DevR (DosR) is a transcriptional regulatory protein, here from Comamonadaceae, and the sequence used may represent a single domain of it. The site addressed by the binder consisted of two helical stretches and nearby loops, with hydrophobic side chains bordered by polar and acidic ones.

Target sequence: MLLATILVEDSRTIRDNLIAALLEFADVEVLATAETASEAILAAARFAERWNLMILDLFLKEGSGLTVLRAFKERRSDQRIVVLTNYATPDIRSRCVMAGASAVFDKSTELEAFFDYLSA

Starting design, an 87-residue minibinder: SERRRRRLREILEKLIFFLRLVLIAYRRFLRRRRALEAAGNPEELAAERRRFKRFVRRHPRILPPGLEEDLEELREEEREELLEEEQ

Folding the sequences together gives this model.
């Protein structure tokens, strides 16, 4: 299934490398990228009828990924928000799940699991 | 300085992230190759090799594109610090 994706990540280096991997490891179309919570919310609204995946970092240039999660806790059943972030402690994971995340992955230790999740 | 150490750590984290992606790509390629060889499927094996080669070609430099910019910024910070000392 094609994953119409909004990618929320404030590092250009991480974003570019992640996009290259997404295109190779999964069936992904990147609709938009965002570096801030505000940009992510605007992109999700712009593509409201199309996006079915949001890849979301919690630590953003401006604002918090938790703000974005809460903003879209109520969403279509075909829309998943997957958190991909550094230092995903048990507390951070719990906060993400309570805020409506579909899944949480640590960039350092769970990157392969993240791609496996997208392919499942 | 503390600022310089934090900046260097950020650059290293970006490099490590990139290398993890390359390692994941390589492991996925090897896994798929073994399965396709066992199944005797030469067309799919060739397709899988092309996918891996395409991924590698997207990273034609030794360093990922954004990392060179980060390193240049660090060098500029060093030059500015030297100029401040000279006043």
């Amino acid at each position: 299934m094609l994953l119409a994706t909004i990618l929320v990540e404030d590092s250009r280096t991480i974003r570019d490398n992640l996009i290259a991997a997404l295109l190779e490891f999964a069936d992904v179309e990147v609709l938009a990228t965002a570096e801030t919570a505000s940009e992510a919310i605007l992109a999700a609204a712009r593509f409201a009828e199309r996006w079915n995946l949001m890849i979301l970092d919690l630590f953003l240039k401006e604002g918090s990924g938790l703000t974005v999660l809460r903003a879209f806790k109520e969403r279509r059943s075909d829309q998943r928000i997957v958190v991909l972030t550094n230092y995903a402690t048990p507390d951070i994971r719990s906060r993400c799940v309570m805020a409506g995340a579909s899944a949480v992955f640590d960039k350092s230790t769970e990157l392969e699991a993240f791609f496996d999740y997208l392919s499942a | 300085s503390e600022r310089r150490r934090r900046r260097l750590r950020e650059i290293l984290e970006k490099l490590i992230f990139f290398l993890r992606l390359v390692l994941i790509a390589y492991r996925r390629f090897l896994r798929r190759r073994r399965a396709l060889e066992a199944a005797g499927n030469p067309e799919e094996l060739a397709a899988e090799r092309r996918r891996f080669k395409r991924f590698v070609r997207r990273h034609p430099r030794i360093l990922p594109p954004g990392l060179e910019e980060d390193l240049e910024e660090l060098r500029e910070e060093e030059r500015e610090e030297l100029l401040e000392e000279e006043q």

On the target, one helical stretch ran from T13 to F25 and the other from L111 to D116, while loops supplied N86, Y87, K107 and S108. The binder faced this surface with two helices. All structures and outcomes described here were computed, not measured. A script chose the replacements, making each design from the current lead, the best design up to that point.

## Design 1: L21I/F29Y/H59Q

In binder helix 1, L21 lay against target N17, A21, L111 and F115, while F29 had no lasting target contact. H59, in helix 2, grazed target N17 and A20. Predicted affinity rose, and the design became the current lead.

I21 kept only target N17 and A21, and binder F17 gained contact with target N17. Y29 and Q59 behaved like their predecessors. The branched isoleucine may have let the helix settle differently, but no single replacement could be credited.

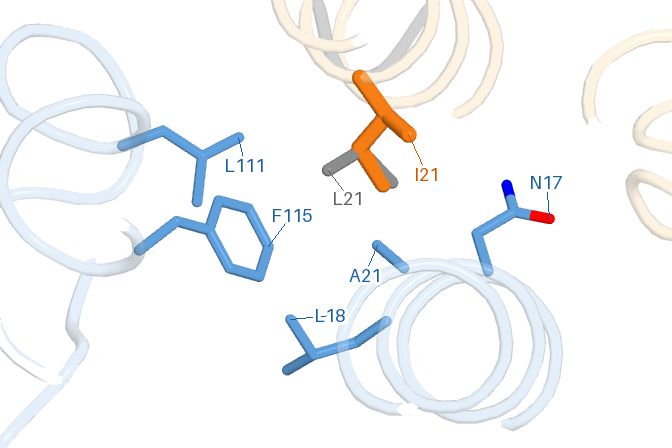
L21I beside target N17, L18, A21, L111 and F115, with the old side chain gray, the new one orange and target residues blue. The close-ups each come from a single predicted structure, whose polar contacts are dashed; the description keeps to bonds found in a majority of the models.

## Design 2: F55L

F55, in binder helix 2, rested on target A20 and E24. The design underperformed in silico and was dropped.

L55 made no stable target contact, and binder R51 lost its salt bridge to target E24. Leucine probably lacked the reach and broad face that let the ring span the gap to the target helix.

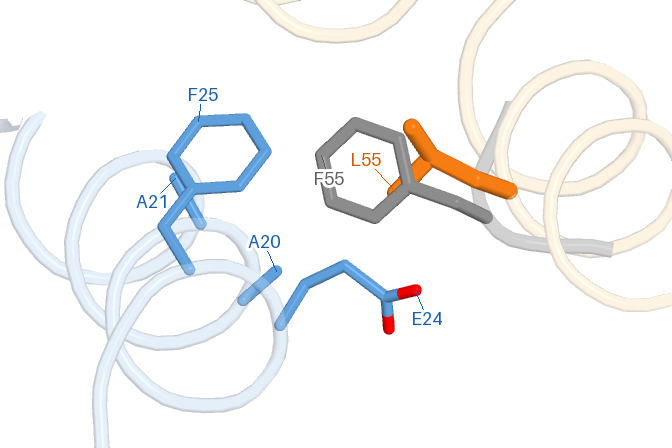
F55L with target A20, A21, E24 and F25.

## Design 3: K14M/R20N

Both positions lay in binder helix 1. K14 touched target T13, and R20 leaned on target S108 while hydrogen-bonding to its backbone. The calculation favored the pair, which was carried forward.

M14 reached both T13 and I14 of the target, plausibly because an uncharged, flexible chain suited that partly hydrophobic patch. N20 kept the backbone bond without the packing. Binder Q59 gained a hydrogen bond to target N17, while binder R51 lost one to the backbone of target E24. This design alone could not separate the two replacements.

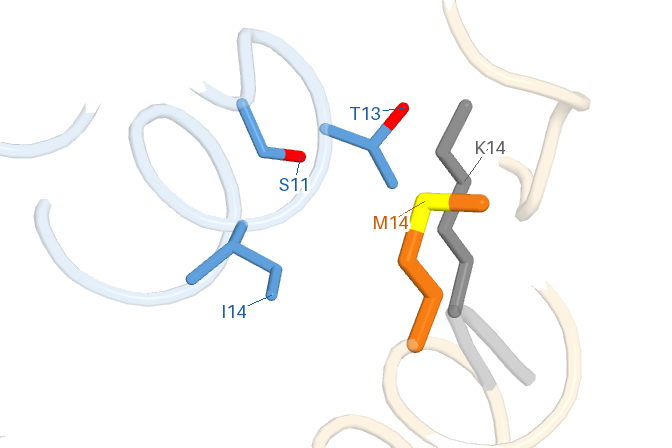
K14M with target S11, T13 and I14.

## Design 4: N20R

Arginine returned in place of binder N20, which hydrogen-bonded to the backbone of target S108. Predicted affinity fell, so N20 stayed.

R20 made the same bond and added packing against S108, but binder E13 lost its hydrogen bond to target Y87. In this particular background, the longer side chain may have disturbed the fit against the target's loops.

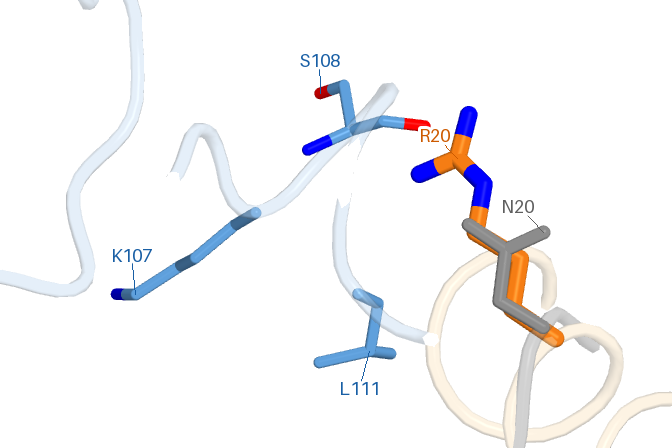
N20R with target K107, S108 and L111.

## Design 5: F17H

F17, in binder helix 1, nestled among target I14, N17, L18, K107 and L111. The result was a large predicted loss, and the design was discarded.

H17 retained the first three contacts but not K107 or L111, and binder R28 lost its hydrogen bond to the backbone of target F25. A smaller, more polar ring probably filled this largely hydrophobic pocket poorly.

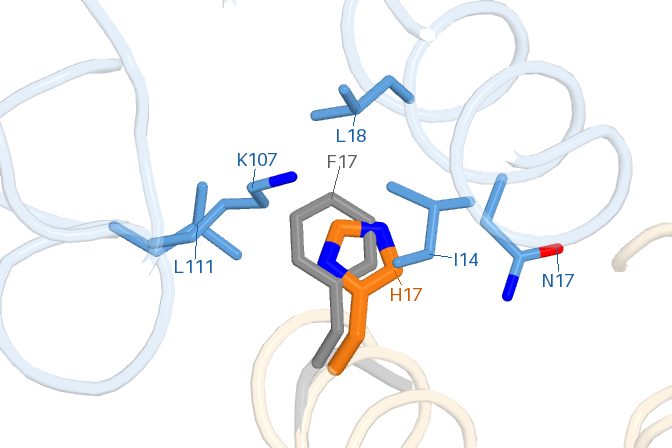
F17H among target I14, N17, L18, K107 and L111.

## Design 6: E13D/R28P/P60T

In binder helix 1, E13 touched target N86 and Y87 and hydrogen-bonded to the latter. R28 lay against target F25, bonded to its backbone and formed a salt bridge with target D116. P60, in helix 2, contacted target D16 and N17. The design was far inferior by the score and was not kept.

The binder could not be placed reliably, so new contacts were unknown. R28P was a plausible cause, since proline disrupts helices and cannot supply arginine's bonds, but the other replacements may have contributed.

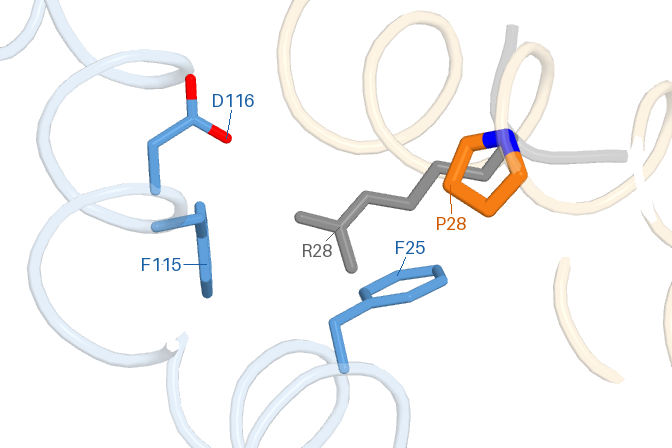
R28P with target F25, F115 and D116.

## Design 7: R9I/R32Y

In binder helix 1, R9 only brushed target Y87, and R32 had no regular partner on the target. The calculation disfavored the pair, leaving the current lead in place.

Neither new residue engaged the target. Hydrogen bonds disappeared between binder R28 and the target F25 backbone, and between binder Q59 and target N17. Removing positive charge may have reduced attraction to the acidic site, though contacts at the replaced positions explained little.

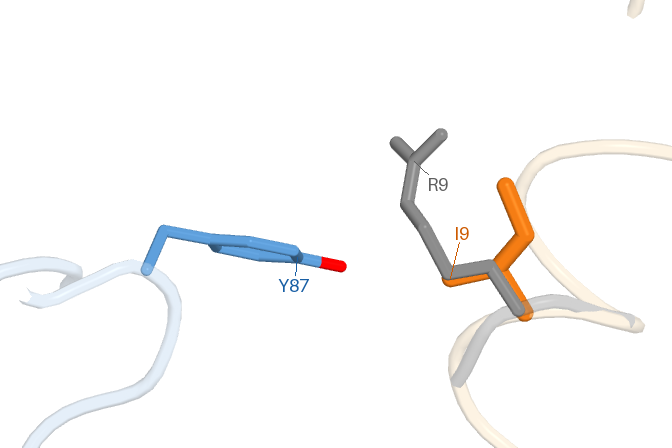
R9I with target Y87.

## Design 8: P60Q

P60 sat in binder helix 2 against target D16 and N17. Predicted affinity rose sharply, making this design the current lead.

Q60 itself had no persistent target contact. Its neighbor Q59, however, now packed against target N17 and formed additional hydrogen bonds with it, involving the backbone of each residue. Binder M14 lost target I14, and binder F55 lost target A20. Removing proline probably let helix 2 adopt a shape that presented Q59 better.

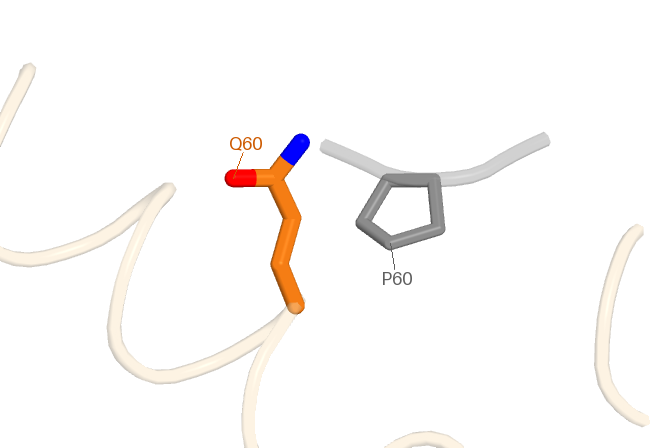
P60Q, with the old binder laid onto the new pose and no target residue near enough to draw.

## Design 9: A25D/Q59R/I62M

A25, in binder helix 1, touched target F25. In helix 2, Q59 held target N17 through packing and hydrogen bonds, and I62 met target T13, D16 and N17. The design underperformed severely in silico and was set aside.

No dependable arrangement of the complex emerged. Aspartate may have put a charge against a hydrophobic ring, and arginine may have broken the bonds to target N17, but the individual effects were unresolved.

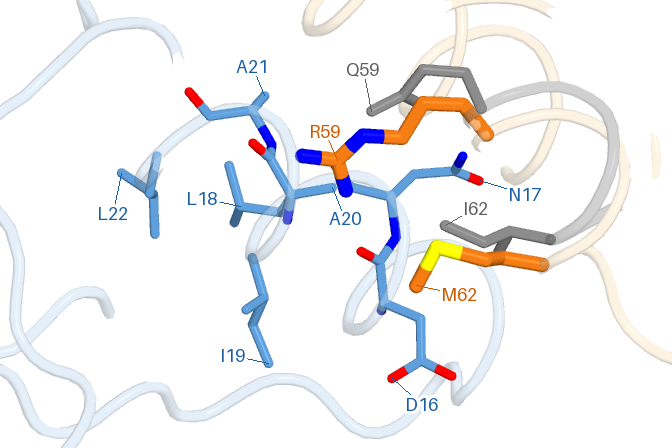
I62M and Q59R, laid onto the earlier design's pose, beside target residues D16 through L22.

## Design 10: A35R

A35, in binder helix 1, had no sustained contact with the target. Predicted affinity was essentially unchanged, and alanine was retained. R35 found no target partner either, suggesting that the position lay outside the interface.

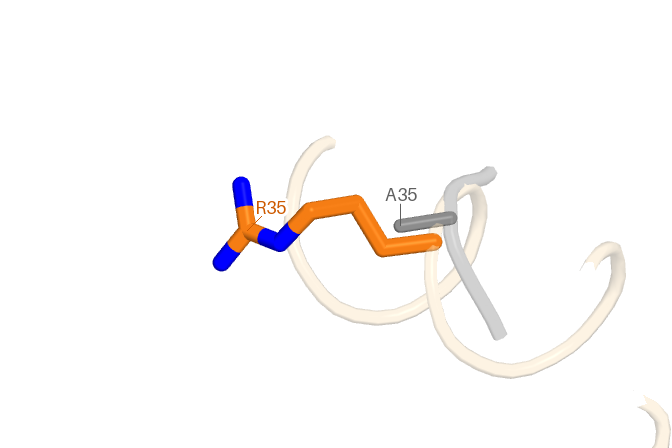
A35R, with no target residue close enough to show.

## Design 11: P64T

P64, in binder helix 2, rested against target T13. The replacement brought a predicted gain and was carried forward.

T64 did not hold on to the target, and binder I62 also lost its contact with target T13. The contacts therefore did not explain the gain, though removing proline may have eased strain in the helix.

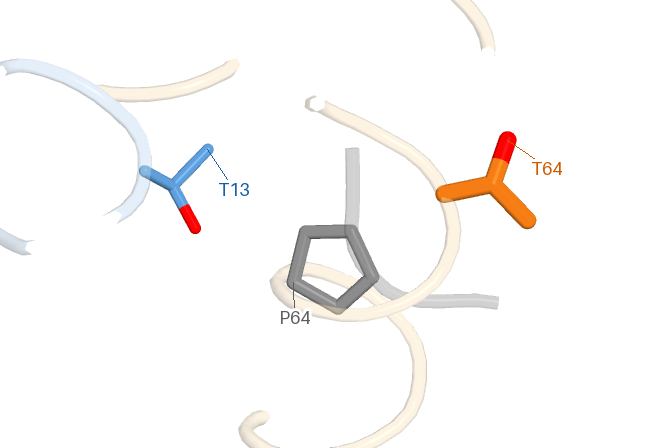
P64T with target T13.

## Design 12: F17Y

Binder F17 still occupied the pocket formed by target I14, N17, L18, K107 and L111. Tyrosine was inferior by the score, so phenylalanine remained.

Y17 kept target I14, K107 and L111 but lost N17 and L18. The added hydroxyl probably shifted the ring, or was costly to bury among nonpolar side chains.

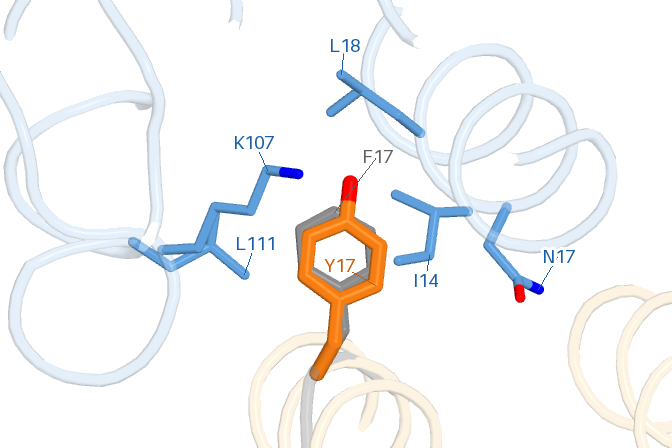
F17Y among target I14, N17, L18, K107 and L111.

## Design 13: T64D/L67I

Neither T64 nor L67, both in binder helix 2, consistently touched the target. The design performed about as well in silico as the current lead and was not adopted.

D64 and I67 also stayed clear of the target. This fitted the idea that the absence of proline at position 64 mattered more than threonine itself.

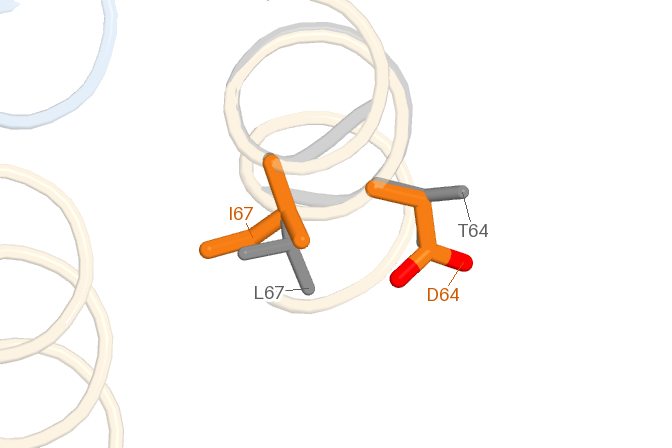
T64D and L67I, with no target residue within drawing range.

## Design 14: N20R

Binder N20, still bonded to the backbone of target S108, was again replaced by arginine, now alongside binder Q60 and T64. Predicted affinity held roughly level, and N20 was kept.

R20 preserved the bond, while binder R28 lost its own to the target F25 backbone. The contrast with design 4 suggested that any preference for asparagine depended on the rest of the binder.

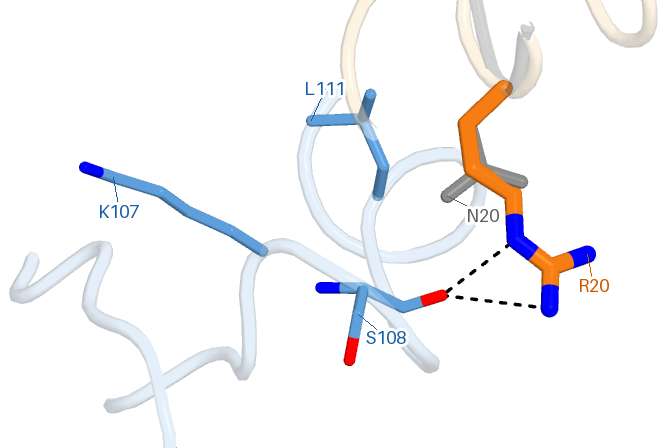
N20R beside target K107, S108 and L111.

## Design 15: F17Y/I21W

In binder helix 1, F17 contacted target I14, N17, L18, K107 and L111, and I21, a turn along, touched target N17 and A21. The pair was disfavored by the calculation and dropped.

Y17 lost target L18 but hydrogen-bonded to the backbone of target I14, and W21 lay against target L18, A21 and L111. Binder R9 gained a hydrogen bond to target Y87, and binder I62 regained target T13. However, binder I24 lost target F25 and F115, and binder R28 lost its bond to the F25 backbone. The bulkier pair may have wedged the following turns of the helix away from the target.

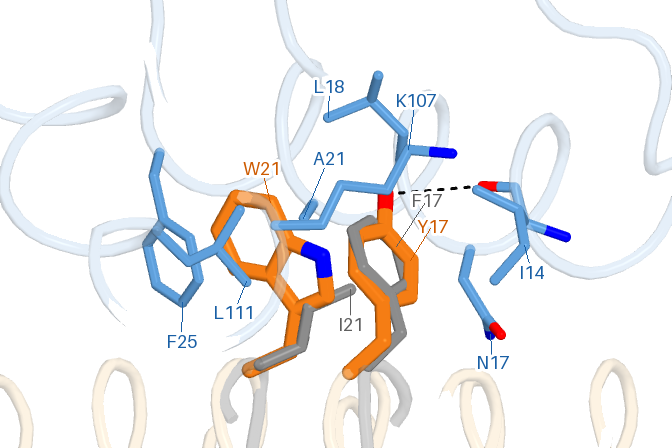
F17Y and I21W with target I14, N17, L18, A21, F25, K107 and L111.

## Design 16: N41D

N41 lay in a binder loop without stable target contacts. The calculation showed no real preference, and the current lead stood. D41 was likewise unengaged, so its charge was probably too remote to matter.

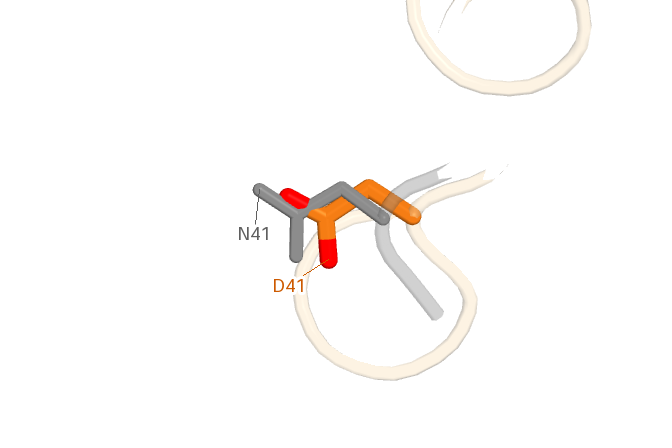
N41D, with no target residue near enough to appear.

## Design 17: L19A

L19, in binder helix 1, made no lasting contact with the target. There was no clear predicted gain or loss, and leucine stayed. A19 made none either, suggesting that the interface did not need a large side chain there.

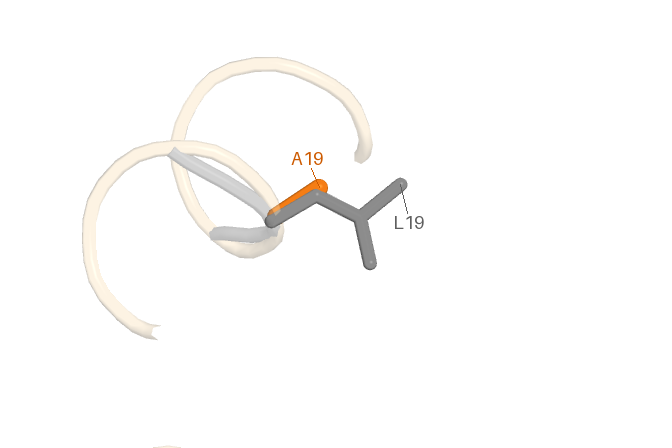
L19A, with no target residue close enough to draw.

## Design 18: N20R/Y26K

In binder helix 1, N20 bonded to the target S108 backbone, while Y26 had no steady partner on the target. The design was about equal by the score and was not carried forward.

R20 kept the bond, K26 remained off the target, and binder R28 again lost its bond to the target F25 backbone. The resemblance to design 14 suggested that Y26K had little effect.

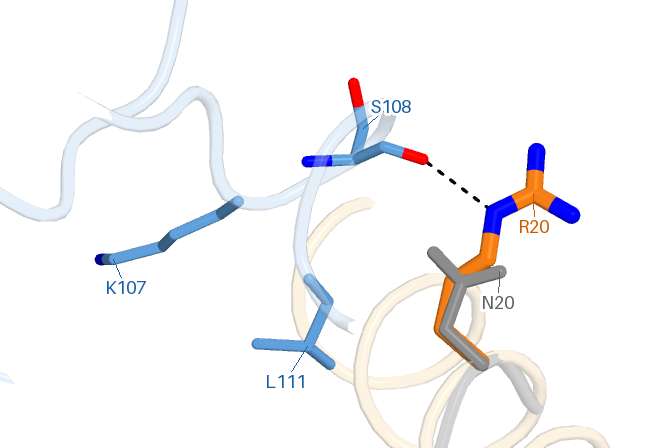
N20R next to target K107, S108 and L111.

## The final design

Design 11 was the best overall, carrying K14M/R20N/L21I/F29Y/H59Q/P60Q/P64T. It far outperformed the starting design in silico, and its interface was predicted with confidence.

Final sequence: SERRRRRLREILEMLIFFLNIVLIAYRRYLRRRRALEAAGNPEELAAERRRFKRFVRRQQRILTPGLEEDLEELREEEREELLEEEQ

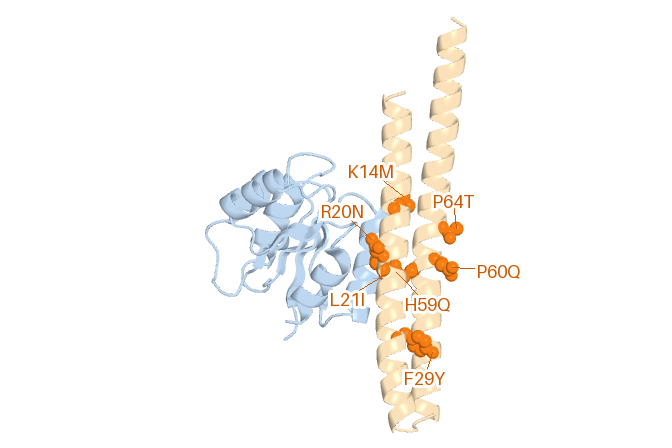
The whole final complex, with the target pale blue, the binder pale orange and side chains that differ from the start as orange spheres.

## What the predictions favored

The predictions favored a hydrophobic face on binder helix 1, with phenylalanine at position 17 in the pocket around target I14, L18 and L111. Moderate or small nonpolar side chains completed it: M14 on target T13, I21 on target N17 and A21, I24 on target F25, L111, E112 and F115, and A25 on target F25.

Polar residues lined the edges, although most were never varied alone. Binder R27, R28 and R51 paired with target E112, D116 and E24, respectively, and binder E13 bonded to target Y87. Position 20 reached the target S108 backbone with either asparagine or arginine, and asparagine did at least as well. In helix 2, the predictions favored an aromatic F55 against target A21, E24 and F25, a glutamine at 59 bonded to target N17, and no proline at 60 or 64.

They argued against polar rings at binder position 17, extra bulk at 17 and 21 together, leucine at 55, and the joint loss of arginines 9 and 32. Combinations containing proline at 28, or charges at 25 and 59, were strongly disfavored. Replacements off the interface at binder positions 19, 26, 35, 41 and 67 offered no predicted benefit.